The starting design is a 67-residue minibinder directed at a phage endonuclease I family protein from Hyphomicrobiales.

Target: MRNKFEQKVAKQVGQGFSYEAKRLPYTIEHTYLPDWINEQTKEIIEAKGRFTASDRQKMLAVKLAHPDYTITIVFQNPTLPINKGSKTTYASWCDKYGFAWRKA

Starting design: QRHYGDTPEEIKASFDRRVEELKNVPKFRELAEVSVEYYSEGAKDPEEAARAAYEAMATMDDAVRLQ

Predicted complex (target, then binder):
């Protein structure tokens, strides 16, 4: 057992219990809330100051899940690199992966 | 459903395999590329590498499931 608290609880659990014996899978649905959406034109506008690796993976997953939407990302600073020292900027990343973009 | 391995090494191997599988499917190739970028950023801290691989795989698998 991992710690003294669990050792204490183990004395109380009774018969038939097995410690850390089985993994049970579960799922959580993720939803995305666009900053702005026009459902008639199928347009999404997302405003970004920072555009992290987590943001980029999410936006690409959203684009794949909702191919009928056109996504535009409005950046404070579109010329910032995606990572320190990268030649890829927020803007050039968007160009590569098929996102429209504008500078705020 | 999200059982990718018990050790960091097993989780990383699962991630590498999943990336290779998706790189060979045109619809998901770009997601696989960006998922490698996500992993690489998280793995700059070696203690976070397994978590980064796990999270990147979960996003890829969710995207595939929603298709």
């Amino acid at each position: 057992m991992r710690n003294k608290f669990e050792q204490k609880v183990a004395k109380q659990v009774g018969q038939g219990f097995s410690y850390e014996a089985k993994r049970l899978p579960y799922t959580i649905e993720h939803t995305y809330l666009p900053d702005w959406i026009n459902e008639q034109t199928k347009e999404i506008i997302e405003a970004k100051g920072r555009f992290t690796a987590s943001d980029r993976q999410k936006m690409l997953a959203v684009k794949l899940a909702h191919p009928d939407y056109t996504i535009t990302i409005v950046f404070q600073n579109p010329t910032l690199p995606i990572n320190k020292g990268s030649k890829t900027t927020y803007a050039s990343w968007c160009d590569k992966y098929g996102f429209a973009w504008r500078k705020a | 459903q999200r059982h990718y391995g018990d050790t960091p090494e097993e989780i990383k191997a699962s991630f590498d395999r999943r990336v290779e599988e998706l790189k060979n499917v045109p619809k998901f190739r770009e997601l696989a590329e960006v998922s490698v970028e996500y992993y690489s950023e998280g793995a700059k801290d070696p203690e976070e590498a397994a978590r980064a691989a796990y999270e990147a795989m979960a996003t890829m698998d969710d995207a595939v499931r929603l298709q």

The binder rests mainly on its second and third helices. Its V34 sits among target R56, Q57, L60, W93 and Y97, while its F28 and L31 meet target L64. Binder S35, T59 and the backbone of A56 hydrogen-bond to target Q57. All structures and effects described here come from computational prediction, not measurement.

## Candidate 1

The mutation is K to R at position 27, where the binder's second helix grazes target L64. The variant shows no predicted change in affinity. R27 keeps the same charge and marginal contact, and K27 stays.

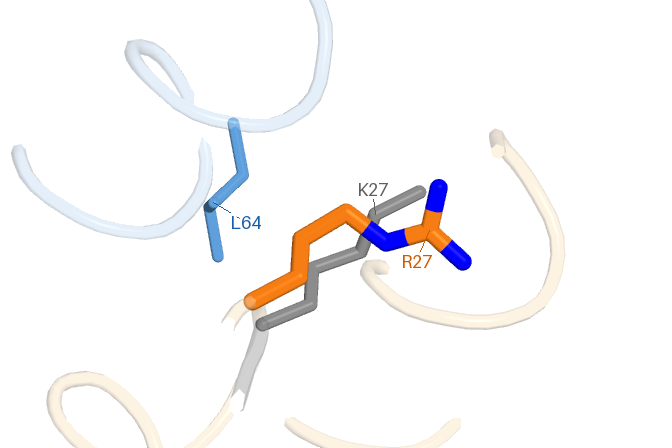
K to R at position 27 near target L64, with the old side chain gray, the new one orange and target residues blue. Dashes in these pictures mark polar contacts in a single prediction; the description keeps to bonds found in a majority of the models.

## Candidate 2

Y to S at position 38 replaces a second-helix ring lying against target A53 and S54. Predicted affinity goes up. S38 hydrogen-bonds to target Q57, and binder E41 reaches the backbone of target A53. A small polar group may fit here better than a ring. This becomes the running best.

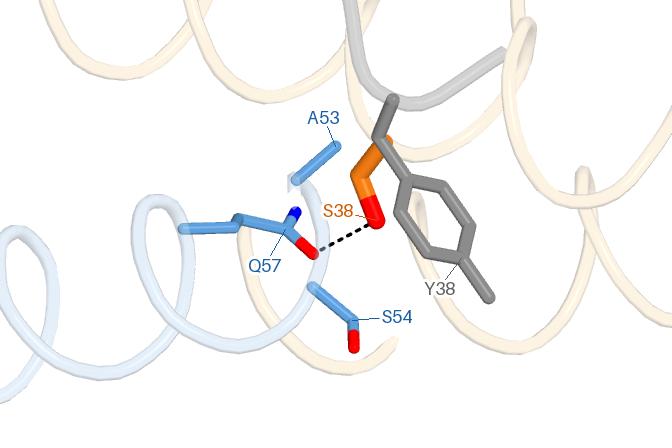
Y to S at position 38, with target A53, S54 and Q57.

## Candidate 3

L to W at position 31 is paired with Q to H at position 67. L31 contacts target A61 and L64, and the terminal Q67 hydrogen-bonds to that leucine's backbone. Versus the running best, the variant is predicted to be much the weaker binder. It cannot be placed reliably and is dropped. Tryptophan may crowd the hydrophobic patch, but either mutation could be responsible.

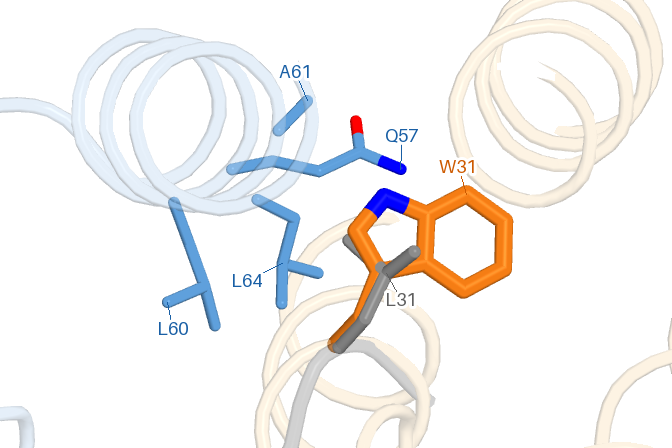
L to W at position 31, overlaid on the earlier pose, with target Q57, L60, A61 and L64.

## Candidate 4

I to K at position 11 accompanies E to A at position 33. I11, in the first helix, has no lasting target contact, whereas E33 hydrogen-bonds to target Y97. The predicted effect on binding is neutral. Neither new residue engages the target steadily, suggesting that the bond is dispensable. Neither is kept.

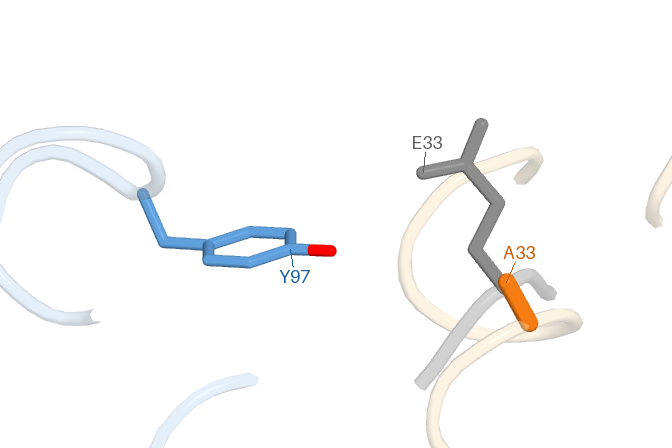
E to A at position 33, with target Y97.

## Candidate 5

I to L at position 11 alters the same noncontacting residue alone. No change in affinity is predicted. L11 also stays clear of the target, which probably explains this, and I11 remains.

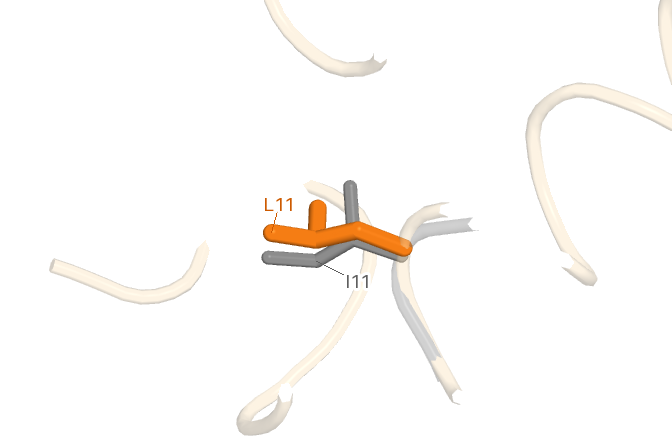
I to L at position 11, with the old binder overlaid on the new pose and no target residue close enough to draw.

## Candidate 6

A to N at position 56 changes a third-helix residue whose backbone hydrogen-bonds to target Q57. Computed affinity goes down, and the binding mode becomes uncertain. A backbone bond requires close approach, which a larger side chain may obstruct. The binder keeps A56.

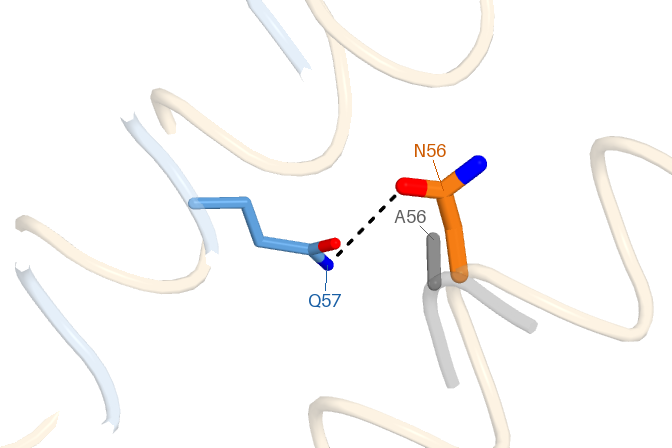
A to N at position 56, with target Q57.

## Candidate 7

Q to S at position 67 shortens the terminal residue that bonds to the backbone of target L64. The variant is predicted to be a far stronger binder and becomes the running best. S67 only brushes target L64 and A65, while binder E41 gains a hydrogen bond to the backbone of target S54. That bond also appears in candidate 4 without benefit, so the contacts leave the gain largely unexplained.

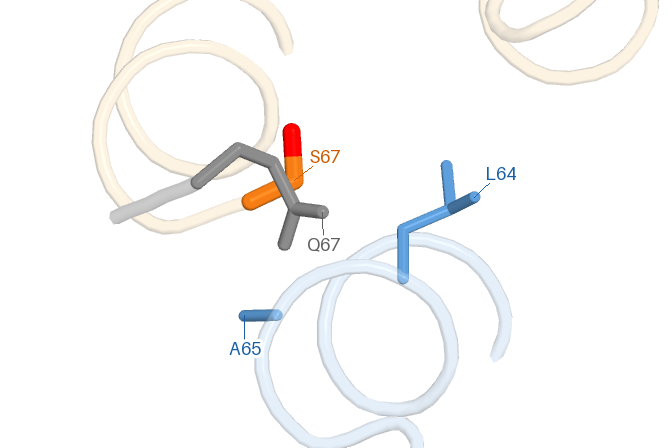
Q to S at position 67, with target L64 and A65.

## Candidate 8

L to H at position 66 replaces a third-helix contact with target A65. The modelled effect on binding is neutral. H66 retains that contact and hydrogen-bonds to target E29, but binder D62 now also lies near that acid. Repulsion may offset the new bond, and L66 stays.

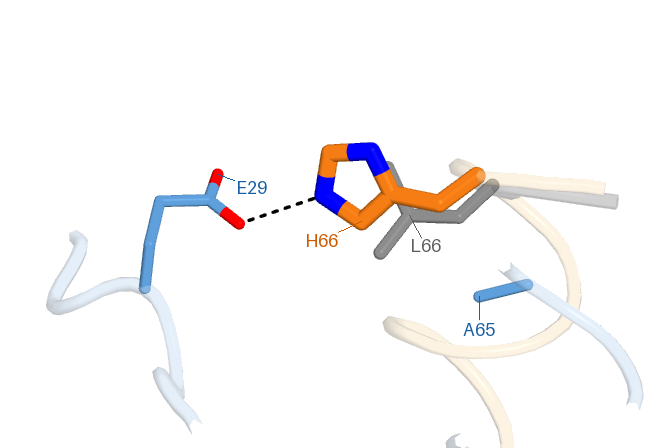
L to H at position 66, with target E29 and A65.

## Candidate 9

E to L at position 41 comes with T to F at position 59. E41 touches target T52 and A53 and bonds to the backbone of A53 and S54, while binder T59 lies against target Q57. A large loss in affinity is predicted, with no dependable pose, and both are discarded. Leucine cannot make those side-chain hydrogen bonds and phenylalanine may be too bulky, but their effects are not separated.

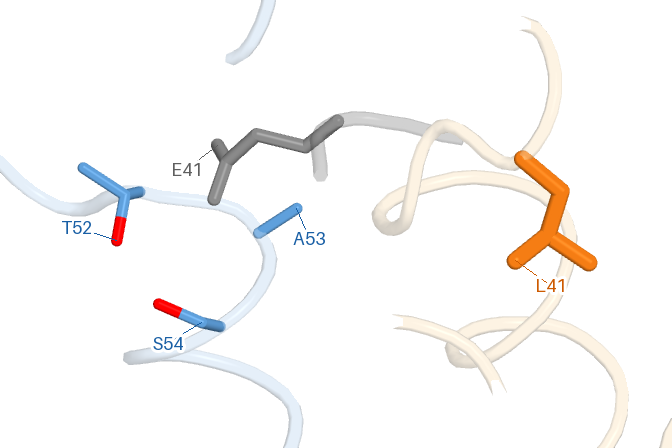
E to L at position 41, overlaid on the earlier pose, with target T52, A53 and S54.

## Candidate 10

D to Y at position 6 joins S to N at position 38. D6, in a loop, forms a salt bridge with target R23, and S38 bonds to target Q57. Predicted affinity falls sharply. Y6 and N38 hydrogen-bond to those same partners, but the charge pair is gone, as is binder E41's bond to target S54. Lost charge, added bulk or both could be the cause, and neither mutation is kept.

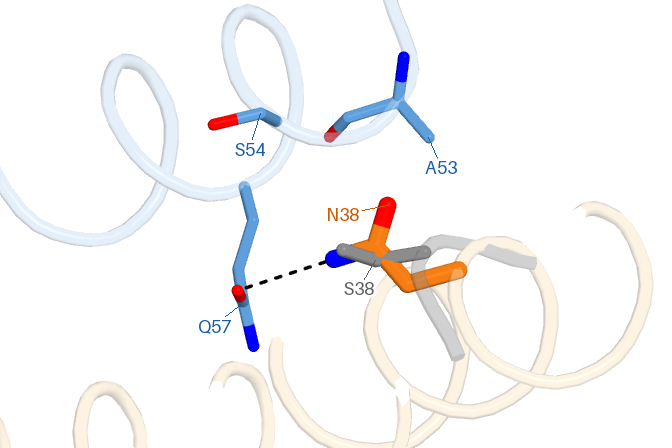
S to N at position 38, with target A53, S54 and Q57.

## Candidate 11

T to I at position 59 changes a side chain resting against target Q57. The variant is probably as good a binder as the running best, by prediction. I59 preserves the contact, suggesting that the hydroxyl is unnecessary. T59 is retained.

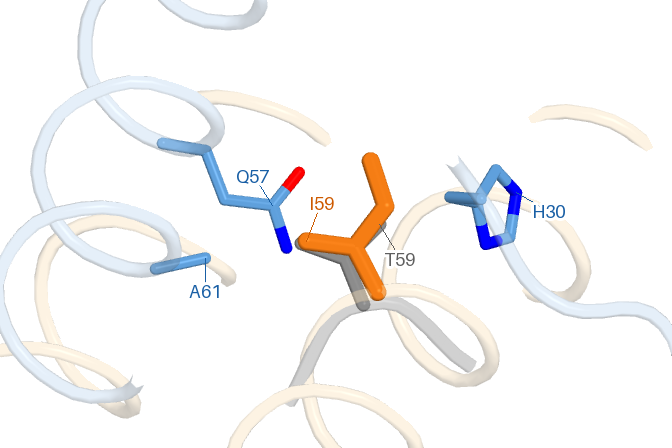
T to I at position 59, with target H30, Q57 and A61.

## Candidate 12

D to E at position 6 is combined with E to D at position 30. D6 pairs with target R23, and E30, in the second helix, touches target Y97. The predicted effect on binding is positive, giving a new running best. Both contacts persist. Altered reach may improve the fit, but the contacts do not show which mutation helps.

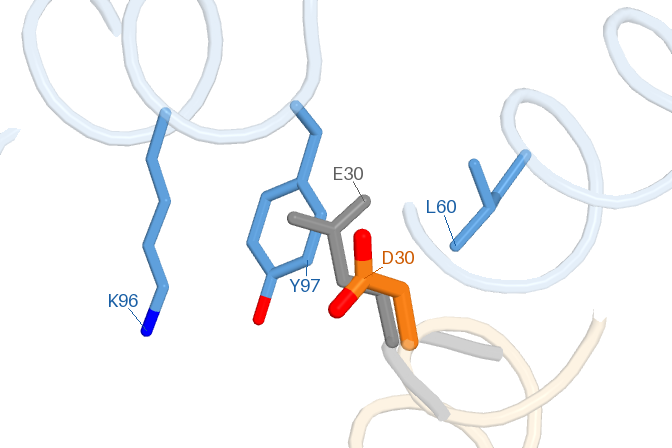
E to D at position 30, with target L60, K96 and Y97.

## Candidate 13

S to L at position 38 replaces the hydroxyl bonded to target Q57. The variant shows a large predicted loss in affinity. L38 leans on target A53 and S54 instead, and binder E41 loses its bond to S54. The larger group probably displaces its neighbors, so S38 stays.

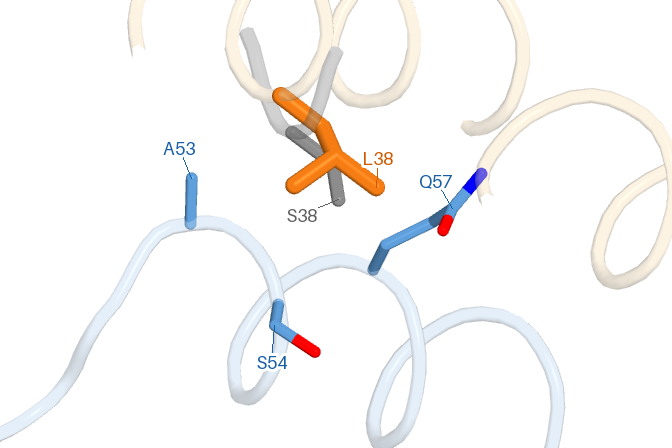
S to L at position 38, with target A53, S54 and Q57.

## Candidate 14

S to F at position 38 puts a ring in place of the same Q57-bonding serine. Computed affinity drops steeply. F38 contacts target A53, S54 and Q57 without hydrogen bonding. Binder E41 again loses its bond to target S54, and binder E37 its salt bridge with target R56. Bulk appears to disrupt this polar network, and the mutation is dropped.

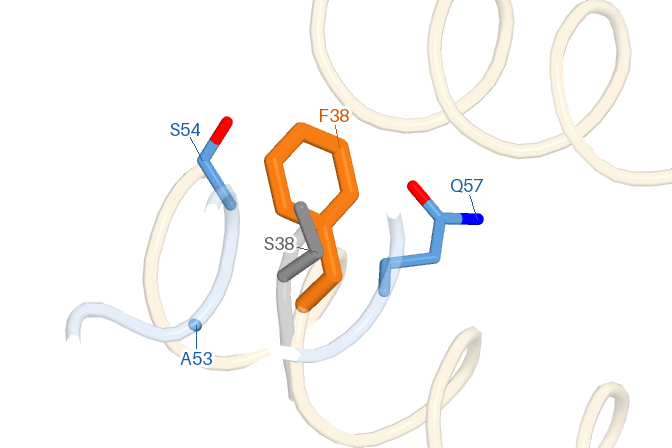
S to F at position 38, with target A53, S54 and Q57.

## Candidate 15

A to S at position 58 alters a third-helix residue just within reach of target H30. The variant is predicted to bind about as well as the running best. S58 remains peripheral, and a new bond from binder D62 to the backbone of target H30 brings no evident benefit. A58 stays.

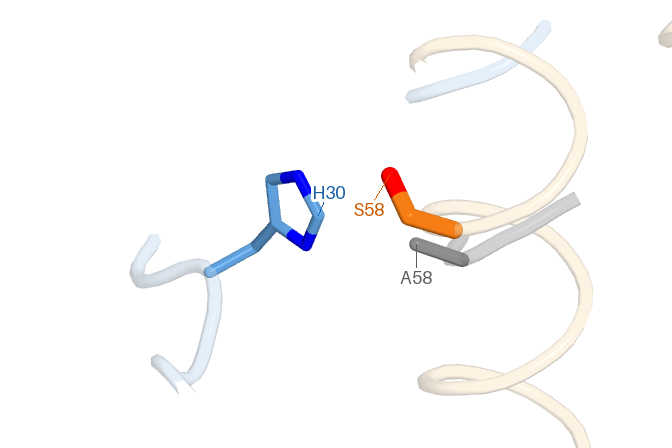
A to S at position 58, with target H30.

## Candidate 16

D to E at position 30 is paired with A to V at position 63. These binder residues touch target Y97 and A61, respectively. The predicted effect on binding is negative. Both contacts survive and V63 also reaches target L64, but binder S38 loses its bond to target Q57. Either larger side chain might shift the helices, and neither is kept.

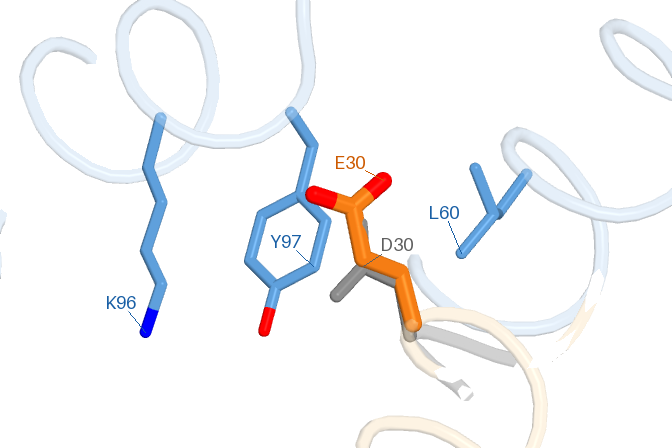
D to E at position 30, with target L60, K96 and Y97.

## Final design and interface

The overall best is candidate 12, which carries E6, D30, S38 and S67. It has a confidently modelled interface and is predicted to bind far better than the starting design.

Final design: QRHYGETPEEIKASFDRRVEELKNVPKFRDLAEVSVESYSEGAKDPEEAARAAYEAMATMDDAVRLS

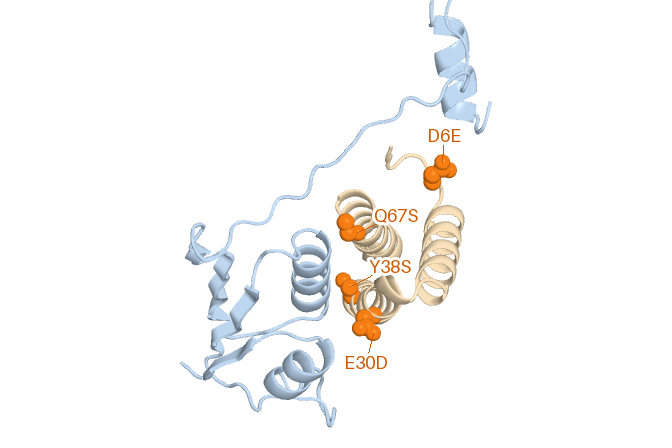
The final complex, with the target pale blue, the binder pale orange and side chains that differ from the start as orange spheres.

The favored models use binder F28, L31 and V34 to cover a hydrophobic surface spanning target L60, A61, L64, W93 and Y97, although none of the three is varied alone. Beside it, target Q57 takes hydrogen bonds from binder S35, S38 and the backbone of A56. Binder acids complete the interface: E6 pairs with target R23, E37 with target R56, and E41 bonds to the backbone of target A53 and S54.

The predictions most clearly favor serine at binder positions 38 and 67 and alanine over asparagine at 56. Acids at 6 and 30 do best as E and D, a preference established only jointly. The substitutions tried at 11, 27, 33, 58 and 66, and isoleucine at 59, make little difference. Above all, the predictions favor avoiding bulk near target A53, S54 and Q57. Larger residues at binder positions 31, 59 and 63, and loss of charge at 6 or 41, also warrant caution, though that evidence comes only from paired mutations.